# Side chains at the interface of a minibinder and a DUF6950 protein

The starting design is a 70-residue minibinder with four helices. It rests mainly on loops of its target, a DUF6950 domain-containing protein from Sphingomonadales.

Target sequence: MTAMLAMRADATNRTVAAFQRPFDWDGASCIHLAHAHAINMGHQPPPLPIFRSRQGALRGLVKTGHRTLEGLMDSLFERIAPAKMLVGDIAMLPGEDKRLKALVIFDGHLSVAGWHEAHPETLVWIKHMQGDLIAAWRL

Starting binder sequence: MSFKGMTSEEIIRKIVEIFKKEGIEAAQAAVKQALSEHPGNFYVARAVLQLHGEDSEEFKAADAQLDKLI

Predicted complex (target, then binder):
Amino acid sequence: MTAMLAMRADATNRTVAAFQRPFDWDGASCIHLAHAHAINMGHQPPPLPIFRSRQGALRGLVKTGHRTLEGLMDSLFERIAPAKMLVGDIAMLPGEDKRLKALVIFDGHLSVAGWHEAHPETLVWIKHMQGDLIAAWRL
Amino acid sequence: MSFKGMTSEEIIRKIVEIFKKEGIEAAQAAVKQALSEHPGNFYVARAVLQLHGEDSEEFKAADAQLDKLI
């Protein structure tokens, strides 16, 4: 029980620390963040397609057989209500691009870690209110 | 300790502080007190989920409470 909490918190801290850098489709996108985090949580996600741009990421997503990032996440992990997230679970923020909405990591209390449009220069903790997250998955 | 009059953010920050300084048993006691004083608070109920195992009575009760809140 407590070992699971400690493992989830440790993996989350390791992931967040590794991505304290500017957003970059070449190696530091929310997709790269989520992939590295899945590994840190002890999962074996499929290898990421190589991409260096938004369009490259979209082509990579299509190659996995999915039309949206939500669909890919559903194929890999159990979808859950955001209200029931545990530390280290992945959530999705709303966004204009139906295919590539932002993936973020729950801190276990009040925030999710991700890049915000106002702060592309580093990964930030984004406070969220009930209802602000459109999806979540149990990692 | 009492959490009366605190906002959700203040309660959660305090519980996190207690966890870091005193460990999980102290945090479990703190979140139990916070939930008794704020029984409809979504953030306090979700904090219970973090601090207890899935098979505990505390987790099950908070999970059921969250079903009512969402």

Binder helix 1 lies against target H109, L110 and K127. Helix 3 meets the target stretches A83–V87, F106–L110 and H128–Q130, while helix 4 sits beside target K84. All structures and effects on binding described here come from computation, with no experimental measurement behind them. Each variant is compared with the parent sequence, meaning the best design up to that point, and every replacement is in the binder.

## 1. What do I12→S and R13→V do together?

They bring a large predicted loss. In the parent sequence, I12 on helix 1 rests against target H109 and L110, and R13 lies near the similarly charged target K127. The variant cannot be placed reliably on the target. A small, polar serine may give up useful nonpolar contact, though its effect cannot be separated from the valine's.

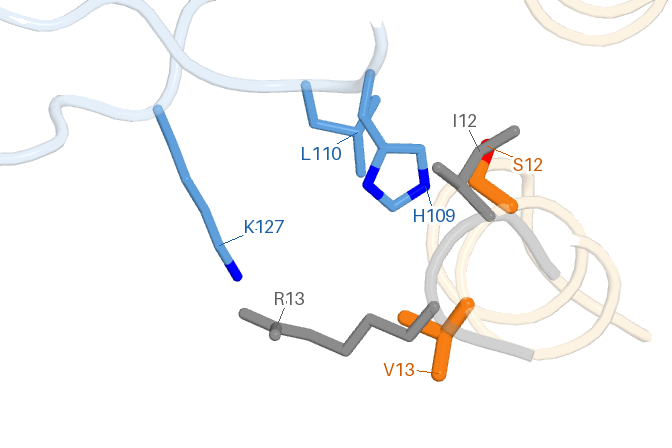
I12→S and R13→V, with old side chains in gray, new ones in orange, and target H109, L110 and K127 in blue. Dashes in these pictures mark polar contacts in a single prediction; some don't hold up in repeat predictions, and the text doesn't count them.

## 2. How does I12→Q fare alongside L66→F?

Predicted affinity is much lower, and no dependable binding arrangement emerges. Glutamine puts a polar amide where isoleucine meets target H109 and L110. On helix 4, phenylalanine adds bulk where leucine only grazes target A83. Either replacement could be responsible.

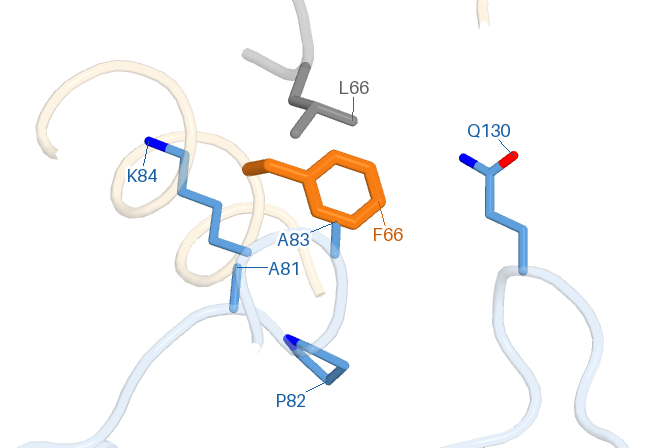
L66→F, overlaid on the parent's pose, near target A83, K84 and Q130.

## 3. What follows from F42→W with Q50→T?

This pair on helix 3 is predicted to weaken binding. W42 keeps phenylalanine's contacts with target A83 and Q130 and adds a hydrogen bond to Q130. Q50 hydrogen-bonds to the backbone of target M85 and V87 and lies against L86 and G108, whereas T50 makes only a hydrogen bond to the G108 backbone. Threonine's shorter reach plausibly costs more than the tryptophan offers.

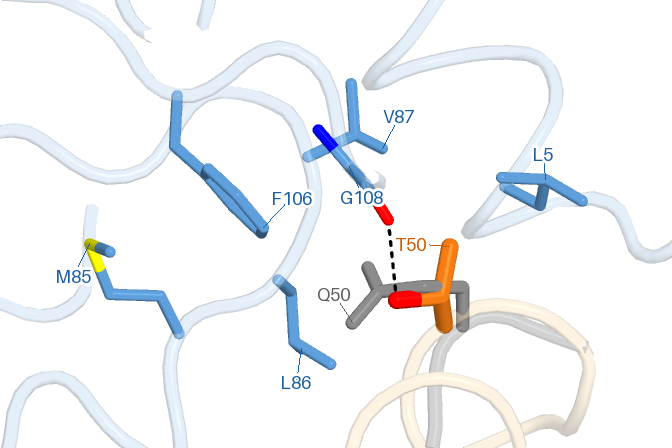
Q50→T among target M85, L86, V87 and G108.

## 4. Does F19→M make a difference?

It is predicted to be tolerated, with binding about unchanged. F19 on helix 1 touches target L5, and methionine touches target M1 instead. One nonpolar contact seems to stand in for the other, and the parent sequence keeps F19.

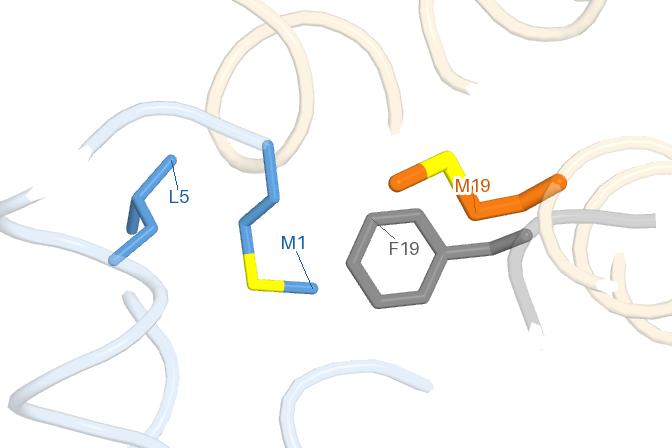
F19→M beside target M1 and L5.

## 5. What is the effect of Q50→Y?

The replacement is predicted to be highly damaging. Glutamine's slender amide reaches the backbone of target M85 and V87, while the tyrosine variant has no trustworthy modelled position. A rigid ring probably cannot fit the same space or reproduce those hydrogen bonds. As the only change here, it shows that position 50 is sensitive in its own right.

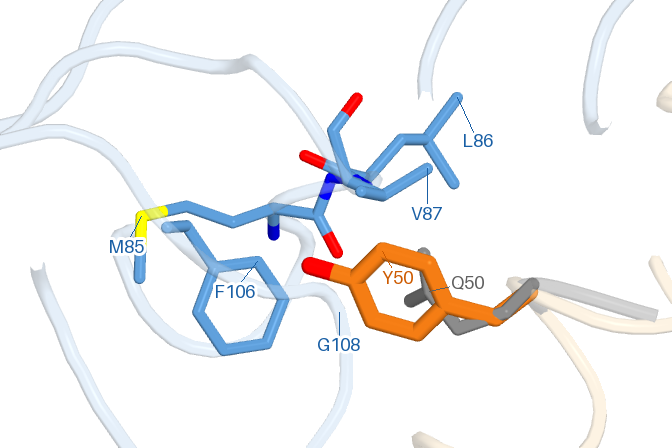
Q50→Y, overlaid on the parent's pose, with target M85, L86, V87 and G108.

## 6. What happens with I24→S and L49→Q?

A large predicted loss follows. I24 on helix 2 only brushes target T2 and L5, while L49 on helix 3 leans on target K84. How the variant would sit is uncertain. Both replacements make a nonpolar side chain polar, which might disturb the interface or the packing of the binder's own helices.

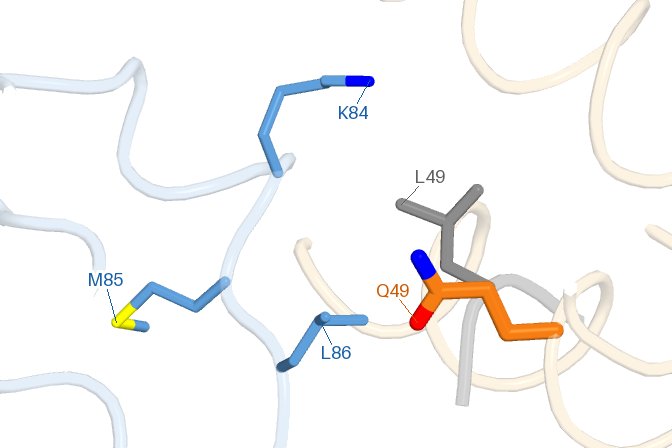
L49→Q next to target K84, M85 and L86.

## 7. How does the design respond to E9→W?

Predicted affinity is lower. E9 on helix 1 touches target L110 and forms a salt bridge with target K127. Tryptophan lies against both residues but has no negative charge, which suggests that the charge pairing is worth more here than a larger contact surface.

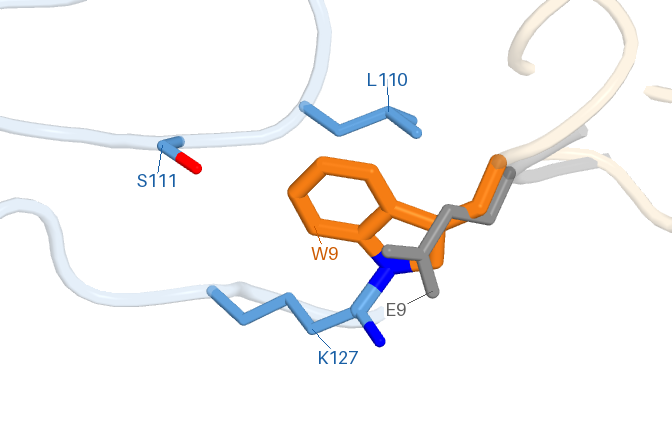
E9→W with target L110, S111 and K127.

## 8. How does the design respond to R13→Y?

Predicted affinity is higher, and this variant becomes the parent sequence. Arginine holds a positive charge close to target K127. Tyrosine instead settles against target L110 and K127, and binder E9 now packs against that lysine too. Relief of charge repulsion and new contact from the ring probably both contribute.

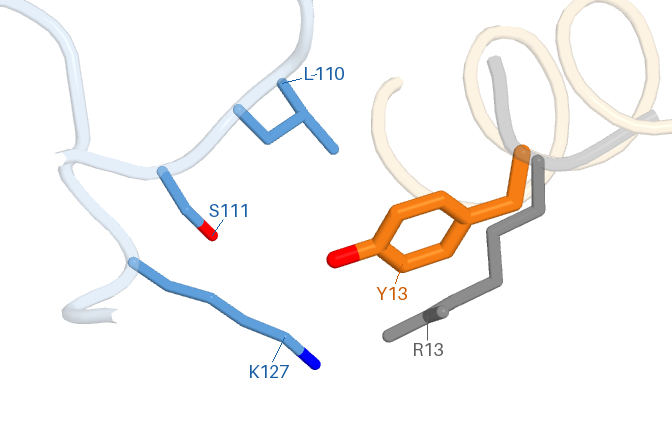
R13→Y with target L110, S111 and K127.

## 9. What comes of pairing V16→I with E54→G?

The pair is predicted to weaken binding greatly. Position 16 on helix 1 touches target H109 with either side chain. Glycine at loop position 54 gives up a salt bridge to target R138 and scarcely reaches target M1, while binder E9 and Y13 stop packing against target K127. The missing charge, a looser loop or isoleucine's extra bulk could each play a part.

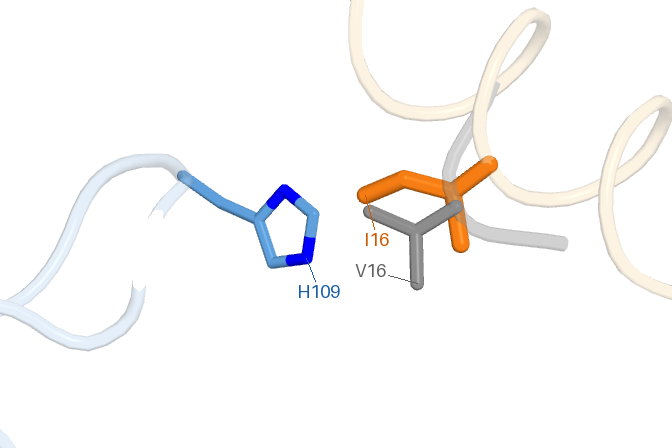
V16→I beside target H109.

## 10. What does Y13→W change?

It gives a predicted loss. Tyrosine contacts target L110 and K127, but tryptophan only skims L110, and binder E9 also loses its packing against K127. The larger double ring apparently fits this spot less well, so being aromatic is not enough to match tyrosine.

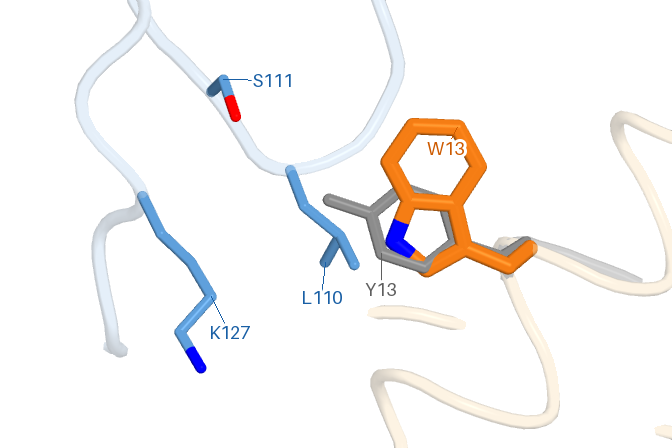
Y13→W near target L110, S111 and K127.

## 11. Where do R46→A and D63→E leave the design?

Together they are predicted to be damaging. R46 on helix 3 hydrogen-bonds to target H128 and the backbone of P82 and H109, and lies along A83 and F106. Alanine retains only a faint touch on A83. On helix 4, E63 loses aspartate's salt bridge to target K84 despite having the same charge, and binder I12, Y13 and L66 also shed contacts. Either replacement could account for the loss.

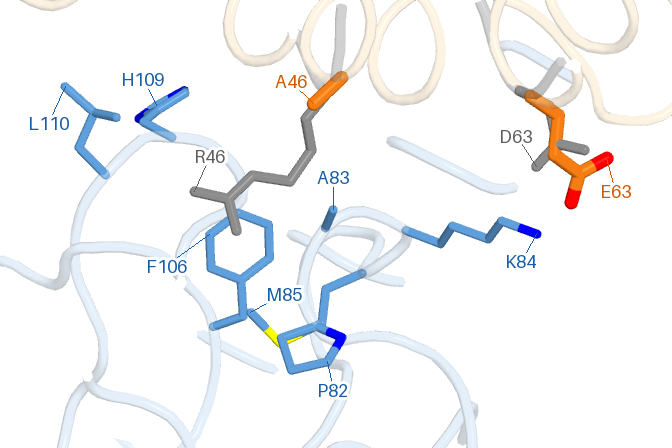
R46→A and D63→E with target P82, A83, K84, F106 and H109.

## 12. What about Y13→K?

Predicted affinity falls sharply. Lysine gives up the ring's packing and returns a positive charge to the neighborhood of target K127, against which binder E9 no longer packs. Taken with the arginine comparison, this suggests that positive charge is poorly suited to position 13.

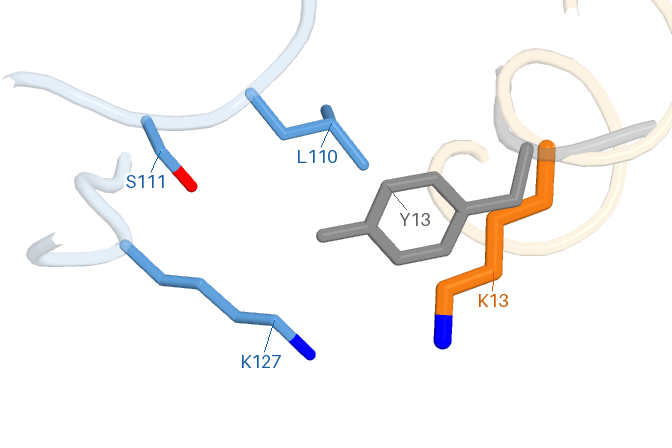
Y13→K near target L110, S111 and K127.

## 13. Does I24→F alter predicted binding?

Predicted affinity stays about level, so I24 is retained. Isoleucine contacts target M1, and phenylalanine reaches T2 as well. Binder Q50 gains contact with target L5 and V87 and trades its backbone hydrogen bond at M85 for one at G108, while binder E9 and Y13 lose packing against target K127. These shifts may roughly cancel.

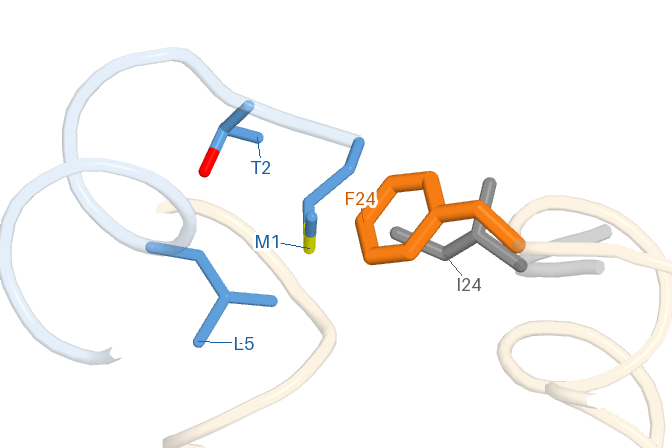
I24→F beside target M1, T2 and L5.

## 14. What do A45→L and L66→I do together?

They are predicted to be advantageous, and both enter the parent sequence. Position 45 on helix 3 has no consistent target contact before or after, and position 66 meets target A83 and K84 either way. The contacts therefore leave the gain unexplained, although better packing within the binder is one possibility.

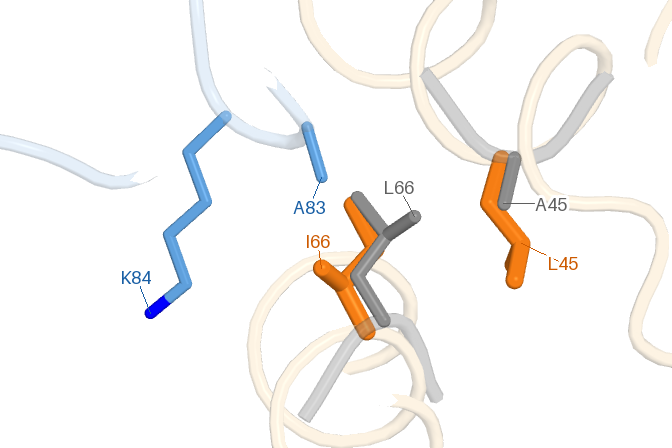
L66→I and A45→L with target A83 and K84.

## 15. How does Y43→F fare alongside Q50→I?

The predicted loss is large, and the variant's placement is unresolved. Y43 on helix 3 lies against target L110, M129 and Q130 and hydrogen-bonds to the Q130 backbone. Phenylalanine lacks its hydroxyl, just as isoleucine lacks the amide that links Q50 to target M85 and V87. Losing these polar anchors is a likely cause, but their shares are unknown.

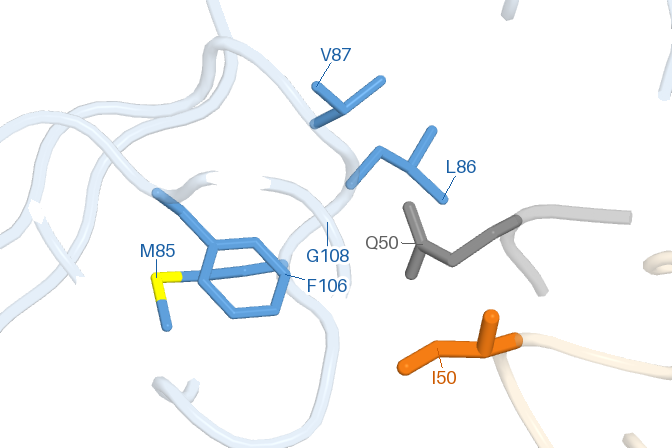
Q50→I among target M85, L86, V87 and G108.

## 16. What follows from Y13→V with R46→K?

Predicted affinity is far lower, with no reliable model of the complex. Valine removes the ring that rests on target L110. Lysine keeps the charge at position 46 but lacks arginine's branched guanidinium group, so it may be unable to bridge target P82, H109 and H128. Neither replacement is tested alone.

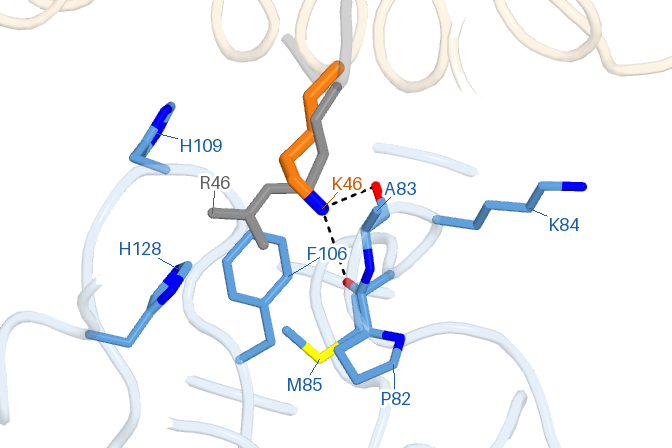
R46→K amid target P82, A83, F106, H109 and H128.

## 17. What happens with Q50→M and F59→Q?

The combination is predicted to be severely damaging, and the new contacts cannot be assigned with confidence. Methionine is about as long as glutamine but cannot reproduce its hydrogen bonds to the backbone of target M85 and V87. F59 on helix 4 hardly meets target L86, so any cost there might arise within the binder's fold.

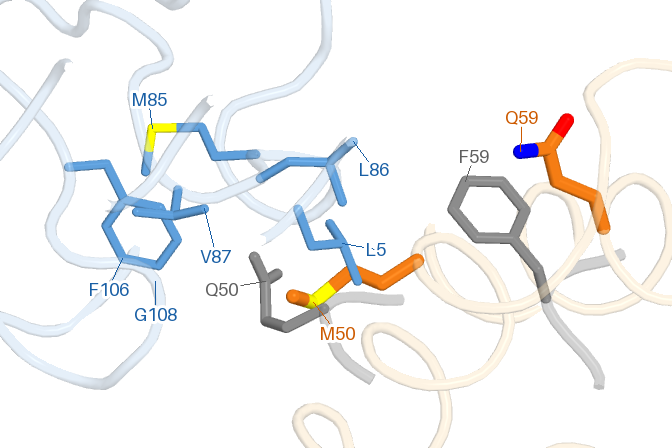
Q50→M and F59→Q with target L5, M85, L86 and V87.

## 18. What comes of pairing F42→I with G53→D?

The pair is predicted to strengthen binding greatly, and both replacements are carried forward. I42 keeps contact with target A83 but lets go of Q130, while loop residue 53 only grazes target T2 before and after. Binder R46 gains contact with target M85. Binder Q50 gains target L5 and V87 but loses its M85 hydrogen bond and G108 packing. Helix 3 may seat a little differently, though the contacts do not clearly explain so large a gain or single out either replacement.

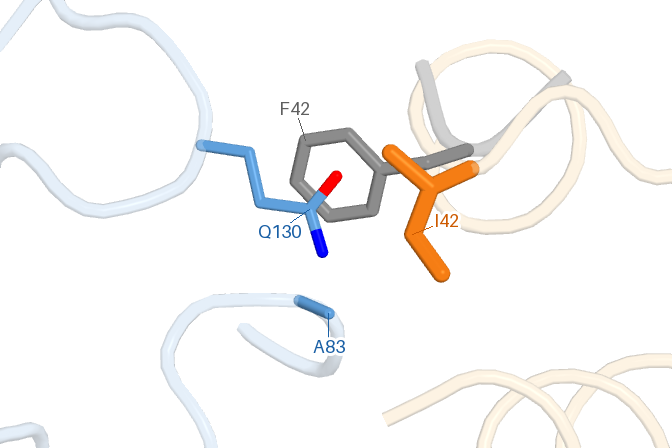
F42→I beside target A83 and Q130.

## 19. Where do I24→T and R46→D leave the design?

They produce a large predicted loss. T24 swaps packing against target T2 for a hydrogen bond to the target M1 backbone. D46 loses arginine's hydrogen bonds and only brushes target A83, K84, M85 and F106. The binder shifts, with its Q50 leaving target L5 and V87 packing behind and its I66 parting from target A83. The short, oppositely charged aspartate seems the likelier cause, although threonine may contribute.

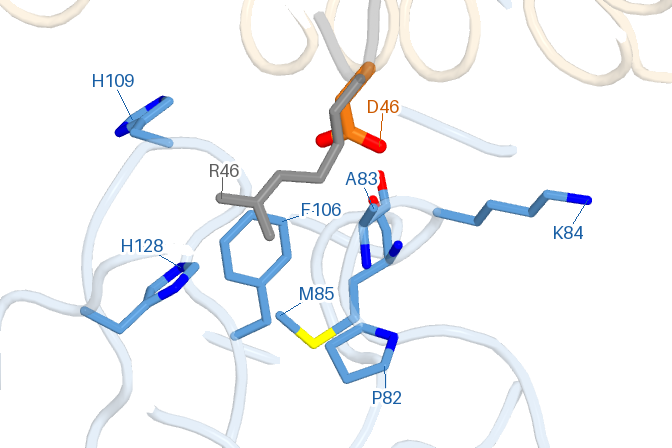
R46→D amid target P82, A83, M85, F106, H109 and H128.

## Which design ranks best overall?

The design from variant 18 does, with predicted affinity far higher than at the start. It carries R13→Y, F42→I, A45→L, G53→D and L66→I.

Final binder sequence: MSFKGMTSEEIIYKIVEIFKKEGIEAAQAAVKQALSEHPGNIYVLRAVLQLHDEDSEEFKAADAQIDKLI

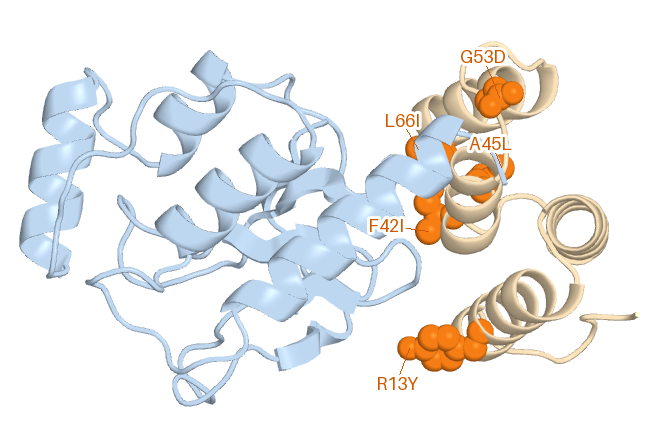
The final complex, with the target in pale blue, the binder in pale orange and side chains that differ from the start as orange spheres.

## What does this target want from a binder?

The predictions favor a helix 3 whose side chains hydrogen-bond to the target's backbone: Y43 to target Q130, R46 to target P82 and H109, and Q50 to target V87. Every variant altering one of these ranks lower, though only position 50 is changed alone.

On helix 1, they favor a negative E9 paired with target K127, a neutral tyrosine at 13 against target L110, and nonpolar I12 and V16 by target H109. Around target A83 and K84, the preferred design places nonpolar I42, L49 and I66, with D63 and D67 balancing the lysine's charge. L45 with I66, and I42 with D53, are supported only as pairs. The rim allows some freedom, since methionine at 19 and phenylalanine at 24 are each predicted to be tolerated.

The predictions disfavor positive charge at 13, tryptophan in place of E9 or Y13, and tyrosine at 50. With less certainty, the paired replacements also argue against polar residues at 12 or 49, shorter side chains at 46, and giving up the hydrogen-bonding groups of Y43 and Q50.